Q: The target is a methyltransferase small domain-containing protein from unclassified Bacteroidota.

Target sequence: MSRHKTDTRPFLFKQFGLSHHQSTMKVGIDATLLGIWADVSGVNMALDIGTGSGVIAMLLASRGVSEIDAIDIDRLSISEANENFSTSPFSKQLHAYHQSLEDFGKQQTKKYDLIVSNPPFFDHHFLATDERINNARHTRTLTHGDLIRISKTLLQDHGRLCVVLPYSASVNFKLEAQKNKFILRRQLLVFPKRGLPPNRINMEFSFDASLECQHELLAIREEDETYSNQFKQWVSGFYLE

Starting binder: MIEDLADLFDLDDEEVRKQVKYRFGFKLNDKQIKIYNKFKKIAEKVEDEDLKEALAAGFILVVTFMVEYEEIKEKGE

Co-folded model of the target and the binder:
């Protein structure tokens, strides 16, 4: 009896392999769509905040971005990202750092053309039911406000911030971005299935007041649970079949 | 350019159309301008600046939902 070692959900990209120990298909889709959707026009230097296994950074590299810095507060994630970067054809373009965004921002002197993030969704639920956790700022979870504020300090004047978030967080994120003079340039509403409400939004911000905002829609699946033709078309340039 | 979101309530109809388009990427239609003017009338009675800011955020939430809902309907979702 032959043992099948192949993962039932392979993430083999045309130009690189990706090892992930705890990724789910759903988590991989959010990061993959963001890495494909982000506008890389004129982008030489990019920062991937909360890089995880490094999938967004590697997608940017495969699309021609010359230098990508990738940061995460989770040491195991950075170890995995370094492994993925070192075995990719883009190893010289990709640099991983075990740092928080706050600490990275204090140390960096370079500015970026593009910042991308699939941040851990800042949940509105209390993680704890005991009083110790309620009374302490014990997590170093990146708030949307911190992401926006620090990203502004790290971006070139022509730079762009590109994020994926739960759709329910979109208006609050837009309001916070506006306080920091970010202008929404593109958004993508992502529907898990045609006929359902959107559950994710990709958003791209810049400082350029002359740009028109583009509104896009993507349903990942049809009502019959098959992948939509649009989704298959978008990922076909990047996935091995 | 406005500094606080509540400054939207100091604008006339054409100015608020321009500012919302500039900051949030969509143009208010006539129905949404009527909603703006209802929020503006409420804001005129409010002296608490934090409450005015919350009112302005509420206006943006409502009109953003209306715009995105219509986009979804138009594209067959």

A: All structures and binding outcomes here are predicted by computation rather than measured.

Q: The first design swaps F24T in the binder's second helix, where Phe24 rests against target Lys174, Leu175 and Gln178. What happens?

A: Predicted affinity falls, so the start remains the reference. No reliable bound arrangement emerges. Threonine is probably too small to cover the stretch of target helix beneath the ring.

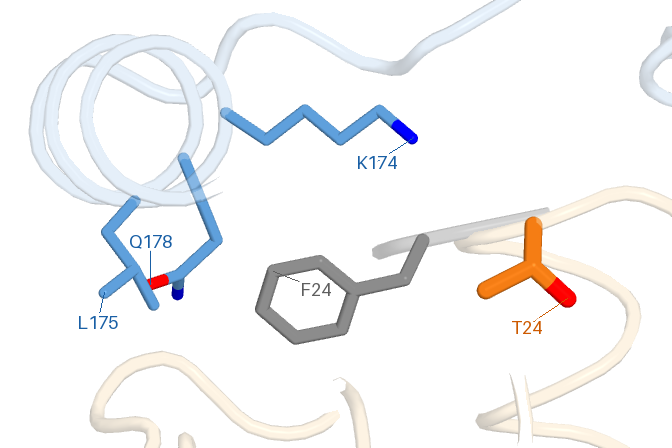
F24T beside target Lys174, Leu175 and Gln178, with the old side chain gray, the new one orange and target residues blue. Only one of the repeated predictions is pictured each time, with dashes for its possible hydrogen bonds; the text goes by what most predictions agree on, which may be fewer bonds.

Q: In the binder's fourth helix, Glu68 hydrogen-bonds to target Tyr167 and Gln187, leans on that tyrosine and forms a salt bridge with Lys174. What about E68M?

A: It is predicted to bind more weakly, and its placement is uncertain. Methionine has no carboxylate, which likely costs it those polar links.

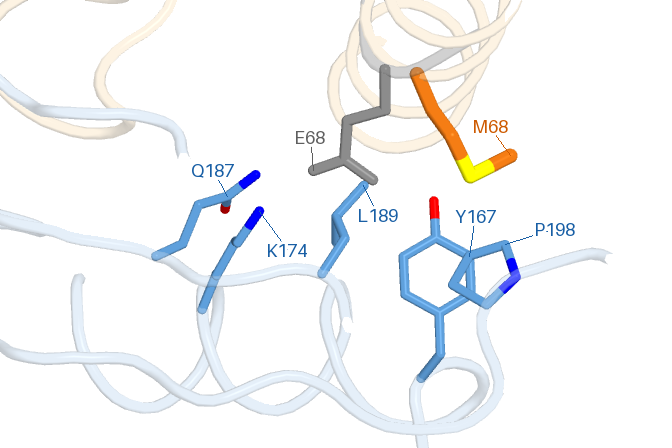
E68M laid onto the reference pose, near target Tyr167, Lys174 and Gln187.

Q: And E77D? The binder's terminal Glu77 touches target Phe191 and Leu217 and pairs with Arg194.

A: Predicted binding is weaker, with no dependable pose. Aspartate keeps the charge but is one carbon shorter, perhaps offering too little to the nonpolar residues.

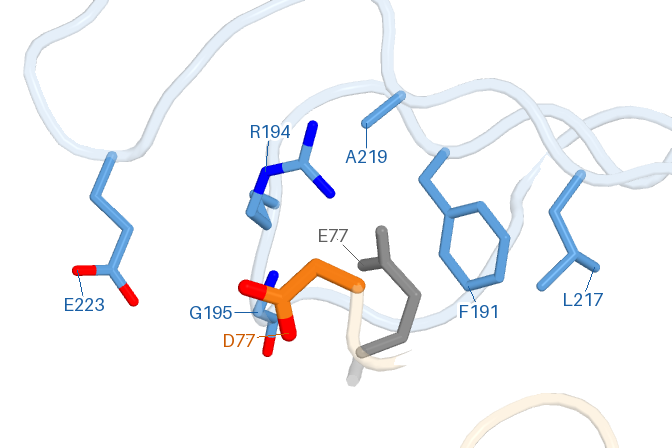
E77D laid onto the reference pose, near target Phe191, Arg194 and Leu217.

Q: Glu71, in the fourth helix, lies against target His215 and hydrogen-bonds to it. How does E71R fare?

A: This design is expected to be a weaker binder. Its contacts are unresolved, but a long, positive side chain may fit poorly against this target strand.

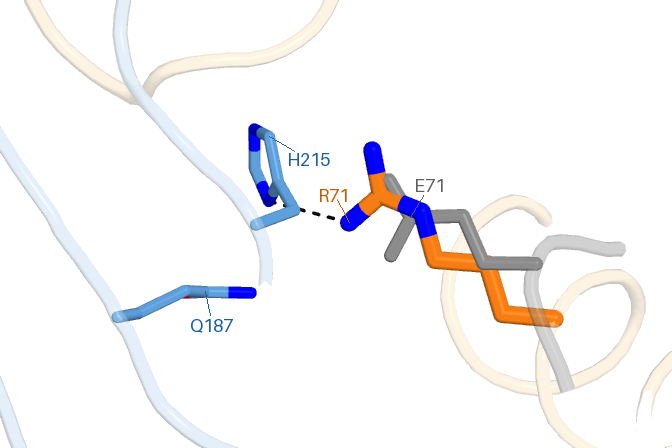
E71R with target Gln187 and His215.

Q: What does Y22R do in the second helix, where Tyr22 meets target Ile183 and Ala209?

A: Predicted affinity falls, and the binder cannot be placed with confidence. Those nonpolar partners presumably suit an aromatic ring better than a charged group.

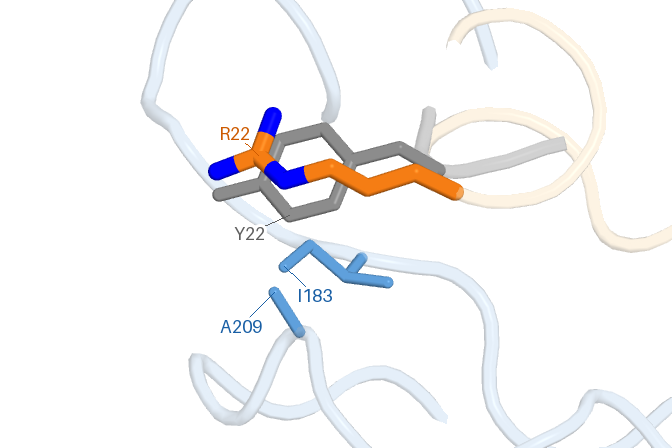
Y22R with target Ile183 and Ala209.

Q: E71I also replaces the glutamate bonded to target His215. What follows?

A: This design is predicted to bind more tightly and becomes the reference. Ile71 gives up the hydrogen bond but contacts both His215 and Leu217 of the target, while binder Ile72 leaves target Pro198. Compact, nonpolar packing seems to suit this strand better than either charge.

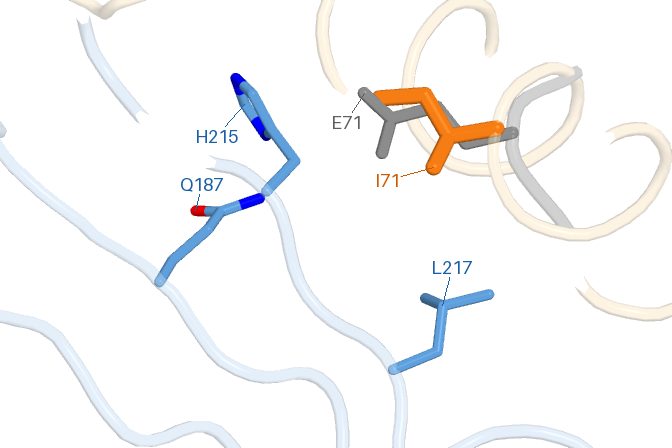
E71I with target Gln187, His215 and Leu217.

Q: Leu61, in the fourth helix, sits against target Val171. What comes of L61A?

A: Predicted binding is about the same, so the reference keeps leucine. Alanine only grazes Val171, suggesting that this leucine's contact contributes little.

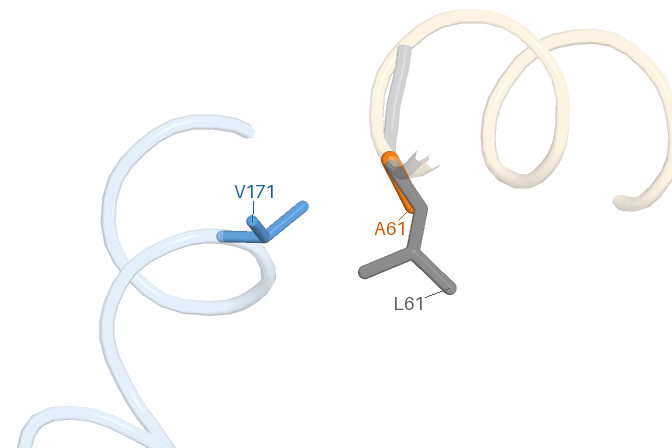
L61A with target Val171.

Q: In the reference, Arg23 of the second helix touches target Gln178 and hydrogen-bonds to it. What about R23L?

A: The swap is expected to give a weaker binder. Leucine still touches Gln178, but it loses the hydrogen bond without finding new partners, which may explain the drop.

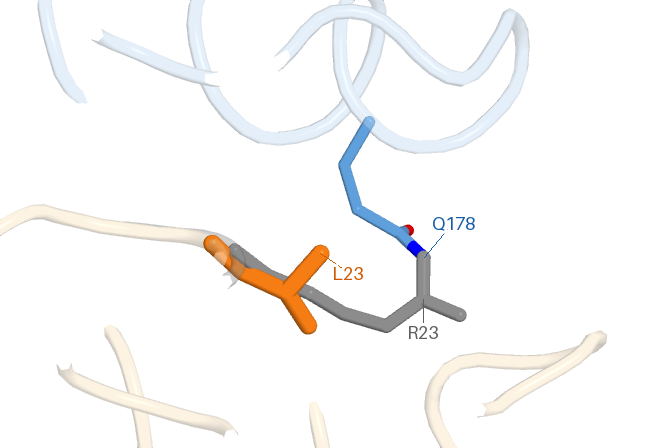
R23L with target Gln178.

Q: Lys75, late in the fourth helix, hydrogen-bonds to the backbone of target His215 and lies along Leu217. Does K75R matter?

A: Predicted affinity is essentially unchanged, and lysine stays. Arginine makes the same contacts, plausibly because it is also a long, positive hydrogen-bond donor.

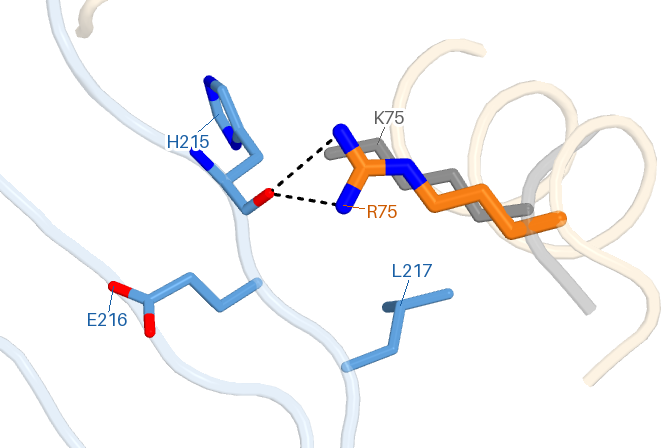
K75R with target His215, Glu216 and Leu217.

Q: Binder Glu68 still bonds to target Tyr167, Gln187 and Lys174, and now also touches Leu189. How does E68A do?

A: Predicted binding is far weaker, and no trustworthy pose emerges. Alanine probably sacrifices both the polar network and most of the packing.

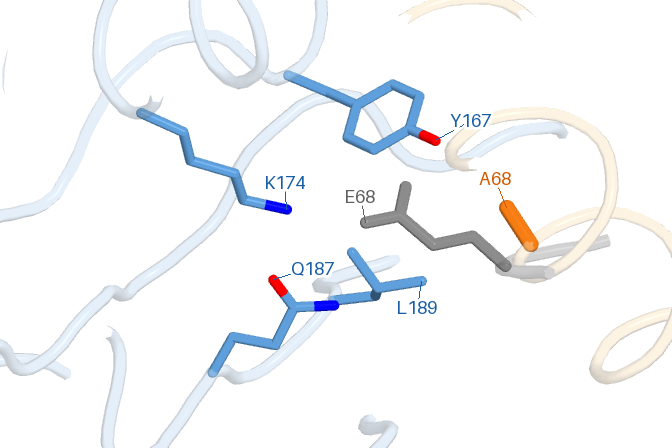
E68A laid onto the reference pose, near target Tyr167, Lys174, Gln187 and Leu189.

Q: And K75M, replacing the lysine that reaches target Leu217 and the His215 backbone?

A: It is predicted to bind more weakly. Methionine contacts target Phe191, Leu217 and Ala219, but the backbone bond goes and the binder shifts. Binder Ile72 regains target Pro198 but leaves Leu189, binder Ile71 leaves target His215, and binder Glu68 loses its salt bridge to target Lys174. These losses apparently outweigh the new packing.

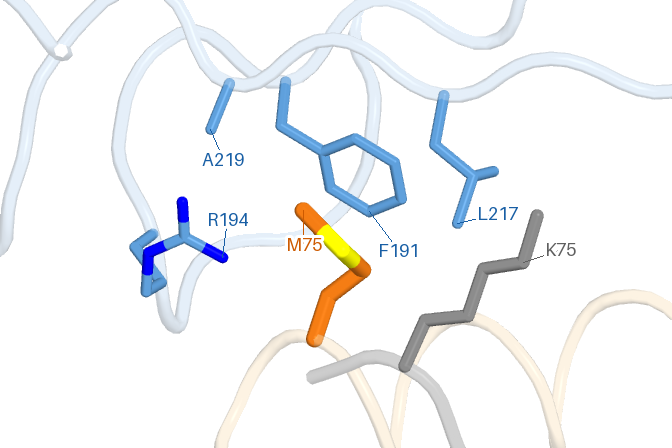
K75M with the old binder laid onto the new pose, near target Phe191, Leu217 and Ala219.

Q: In the current reference, binder Glu77 has no consistent target partner. What does E77L do?

A: Predicted affinity rises, making E71I/E77L the reference. Leucine settles against target Phe191, Arg194 and Leu217, and covering this largely nonpolar patch is the likely benefit. Binder Ile72 also regains target Pro198, though binder Lys75 loses its bond to target His215.

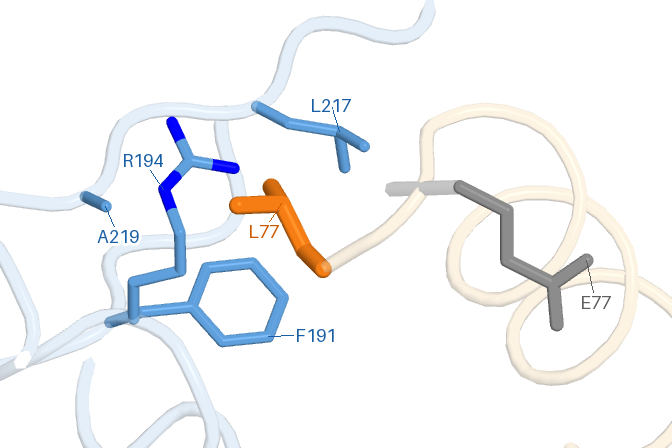
E77L with the old binder laid onto the new pose, near target Phe191, Arg194 and Leu217.

Q: With that leucine on target Phe191, Arg194 and Leu217, what about L77V?

A: Predicted binding holds about level, so leucine stays. Valine keeps Phe191 and Leu217, and its backbone bonds to that of target Gly195. It no longer touches Arg194, and binder Ile72 loses target Pro198. Either branched nonpolar residue seems adequate.

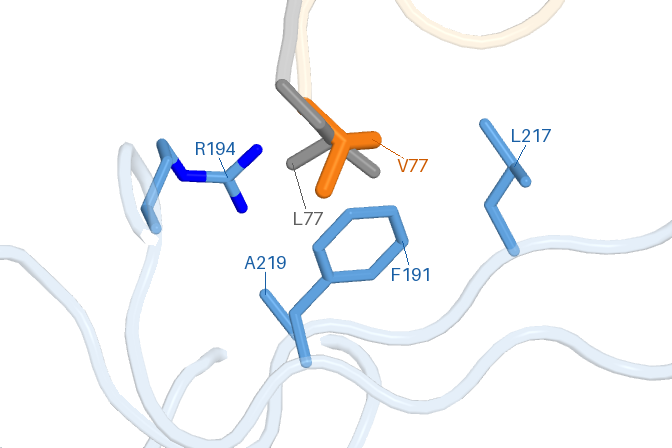
L77V with target Phe191, Arg194 and Leu217.

Q: Ala57, in the fourth helix, just brushes target Leu175. How does A57Y fare?

A: Predicted affinity falls. Tyrosine contacts target Val171, Asn172 and Leu175 and hydrogen-bonds to Asn172, but binder Ile60 and Ile72 lose target Leu175 and Pro198, respectively. The bulky ring may gain its contacts by disturbing existing ones.

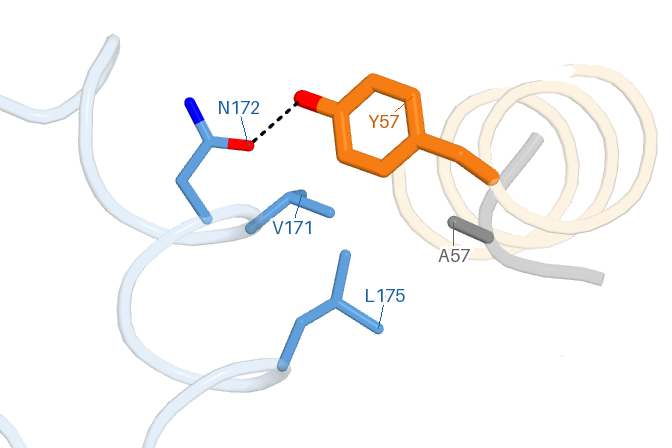
A57Y with target Val171, Asn172 and Leu175.

Q: Gly25, in the loop after the second helix, hydrogen-bonds through its backbone to target His215. What happens with G25V?

A: The design is expected to be a far weaker binder, with no reliable placement. Glycine permits tight approaches and backbone angles that valine resists, and this loop may need either.

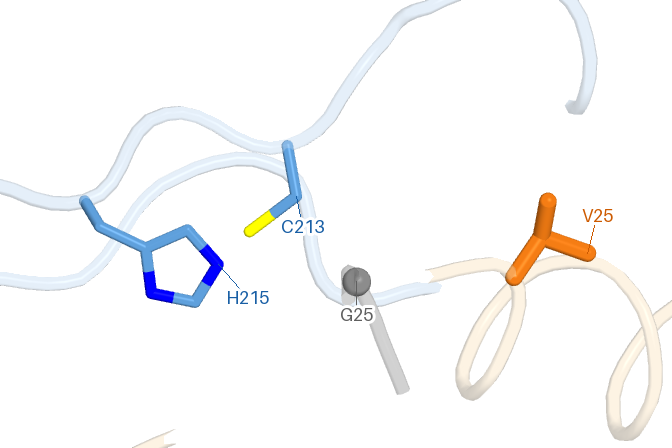
G25V laid onto the reference pose, near target Cys213 and His215.

Q: What about E68D, given binder Glu68's hydrogen bonds to target Tyr167 and Gln187 and its salt bridge with Lys174?

A: Predicted binding is stronger, and E68D joins the reference. Aspartate keeps both hydrogen bonds and nestles against target Tyr167 and Leu189, without the salt bridge. Binder Arg23 also trades packing for a hydrogen bond at target Gln178. Given the methionine and alanine results, the hydrogen-bonding carboxylate appears to matter most, and a shorter one may fit more neatly.

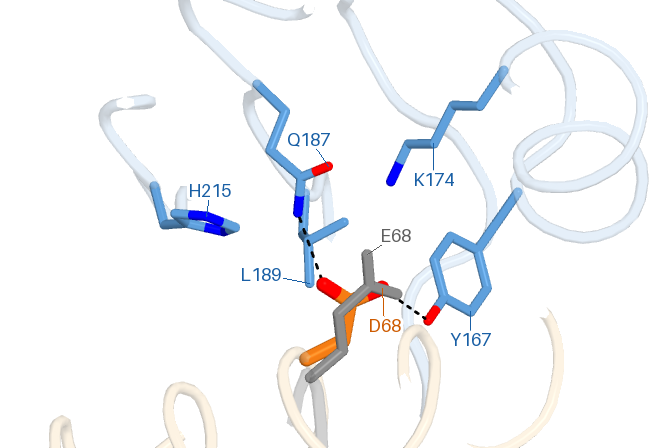
E68D with target Tyr167, Lys174, Gln187 and Leu189.

Q: Binder Arg23 now only hydrogen-bonds to target Gln178. What does R23W do?

A: It is predicted to bind far more tightly and becomes the reference. Tryptophan spreads across target Gln178, Lys181, Phe182 and Ile183, and its backbone bonds to that of Leu184. Binder Leu5 also reaches target Leu175. The broad ring probably covers a surface that neither arginine nor leucine can.

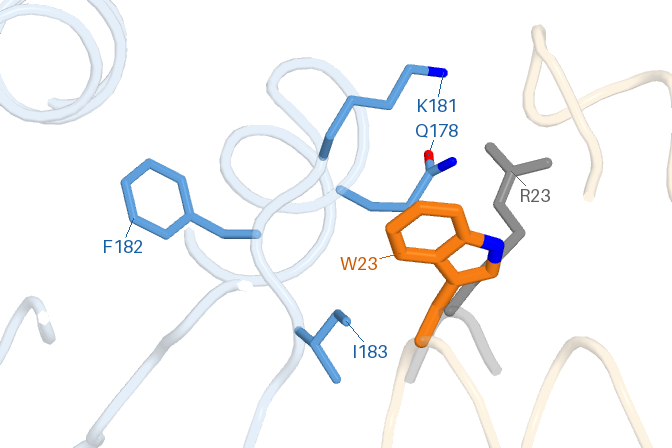
R23W with target Gln178, Lys181, Phe182 and Ile183.

Q: Which design is best overall?

A: R23W/E68D/E71I/E77L, which is expected to be a far stronger binder than the start.

Its sequence: MIEDLADLFDLDDEEVRKQVKYWFGFKLNDKQIKIYNKFKKIAEKVEDEDLKEALAAGFILVVTFMVDYEIIKEKGL

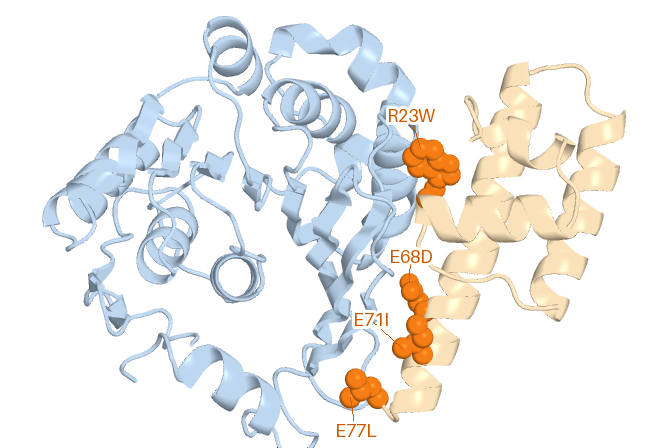
The whole final complex, with the target pale blue, the binder pale orange and the side chains changed by R23W/E68D/E71I/E77L as orange spheres.

Q: What does this target want from a binder?

A: The predictions favor aromatic residues in the binder's second helix: Tyr22 on target Ile183 and Ala209, Trp23 across Gln178 and Lys181 to Ile183, and Phe24 on Lys174, Leu175 and Gln178, followed by glycine at binder position 25.

Further along the binder, they favor a short carboxylate at 68 for target Tyr167 and Gln187, isoleucine at 71 for His215 and Leu217, lysine or arginine at 75, and leucine or valine at 77 for Phe191 and Leu217. Binder position 61 tolerates alanine.

They disfavor arginine at binder position 22 or 71, leucine at 23, threonine at 24, added bulk at 25 or 57, loss of the acid at 68, methionine at 75 and an acid at 77. Extra nonpolar contact seems to help only where the rest of the interface stays largely in place.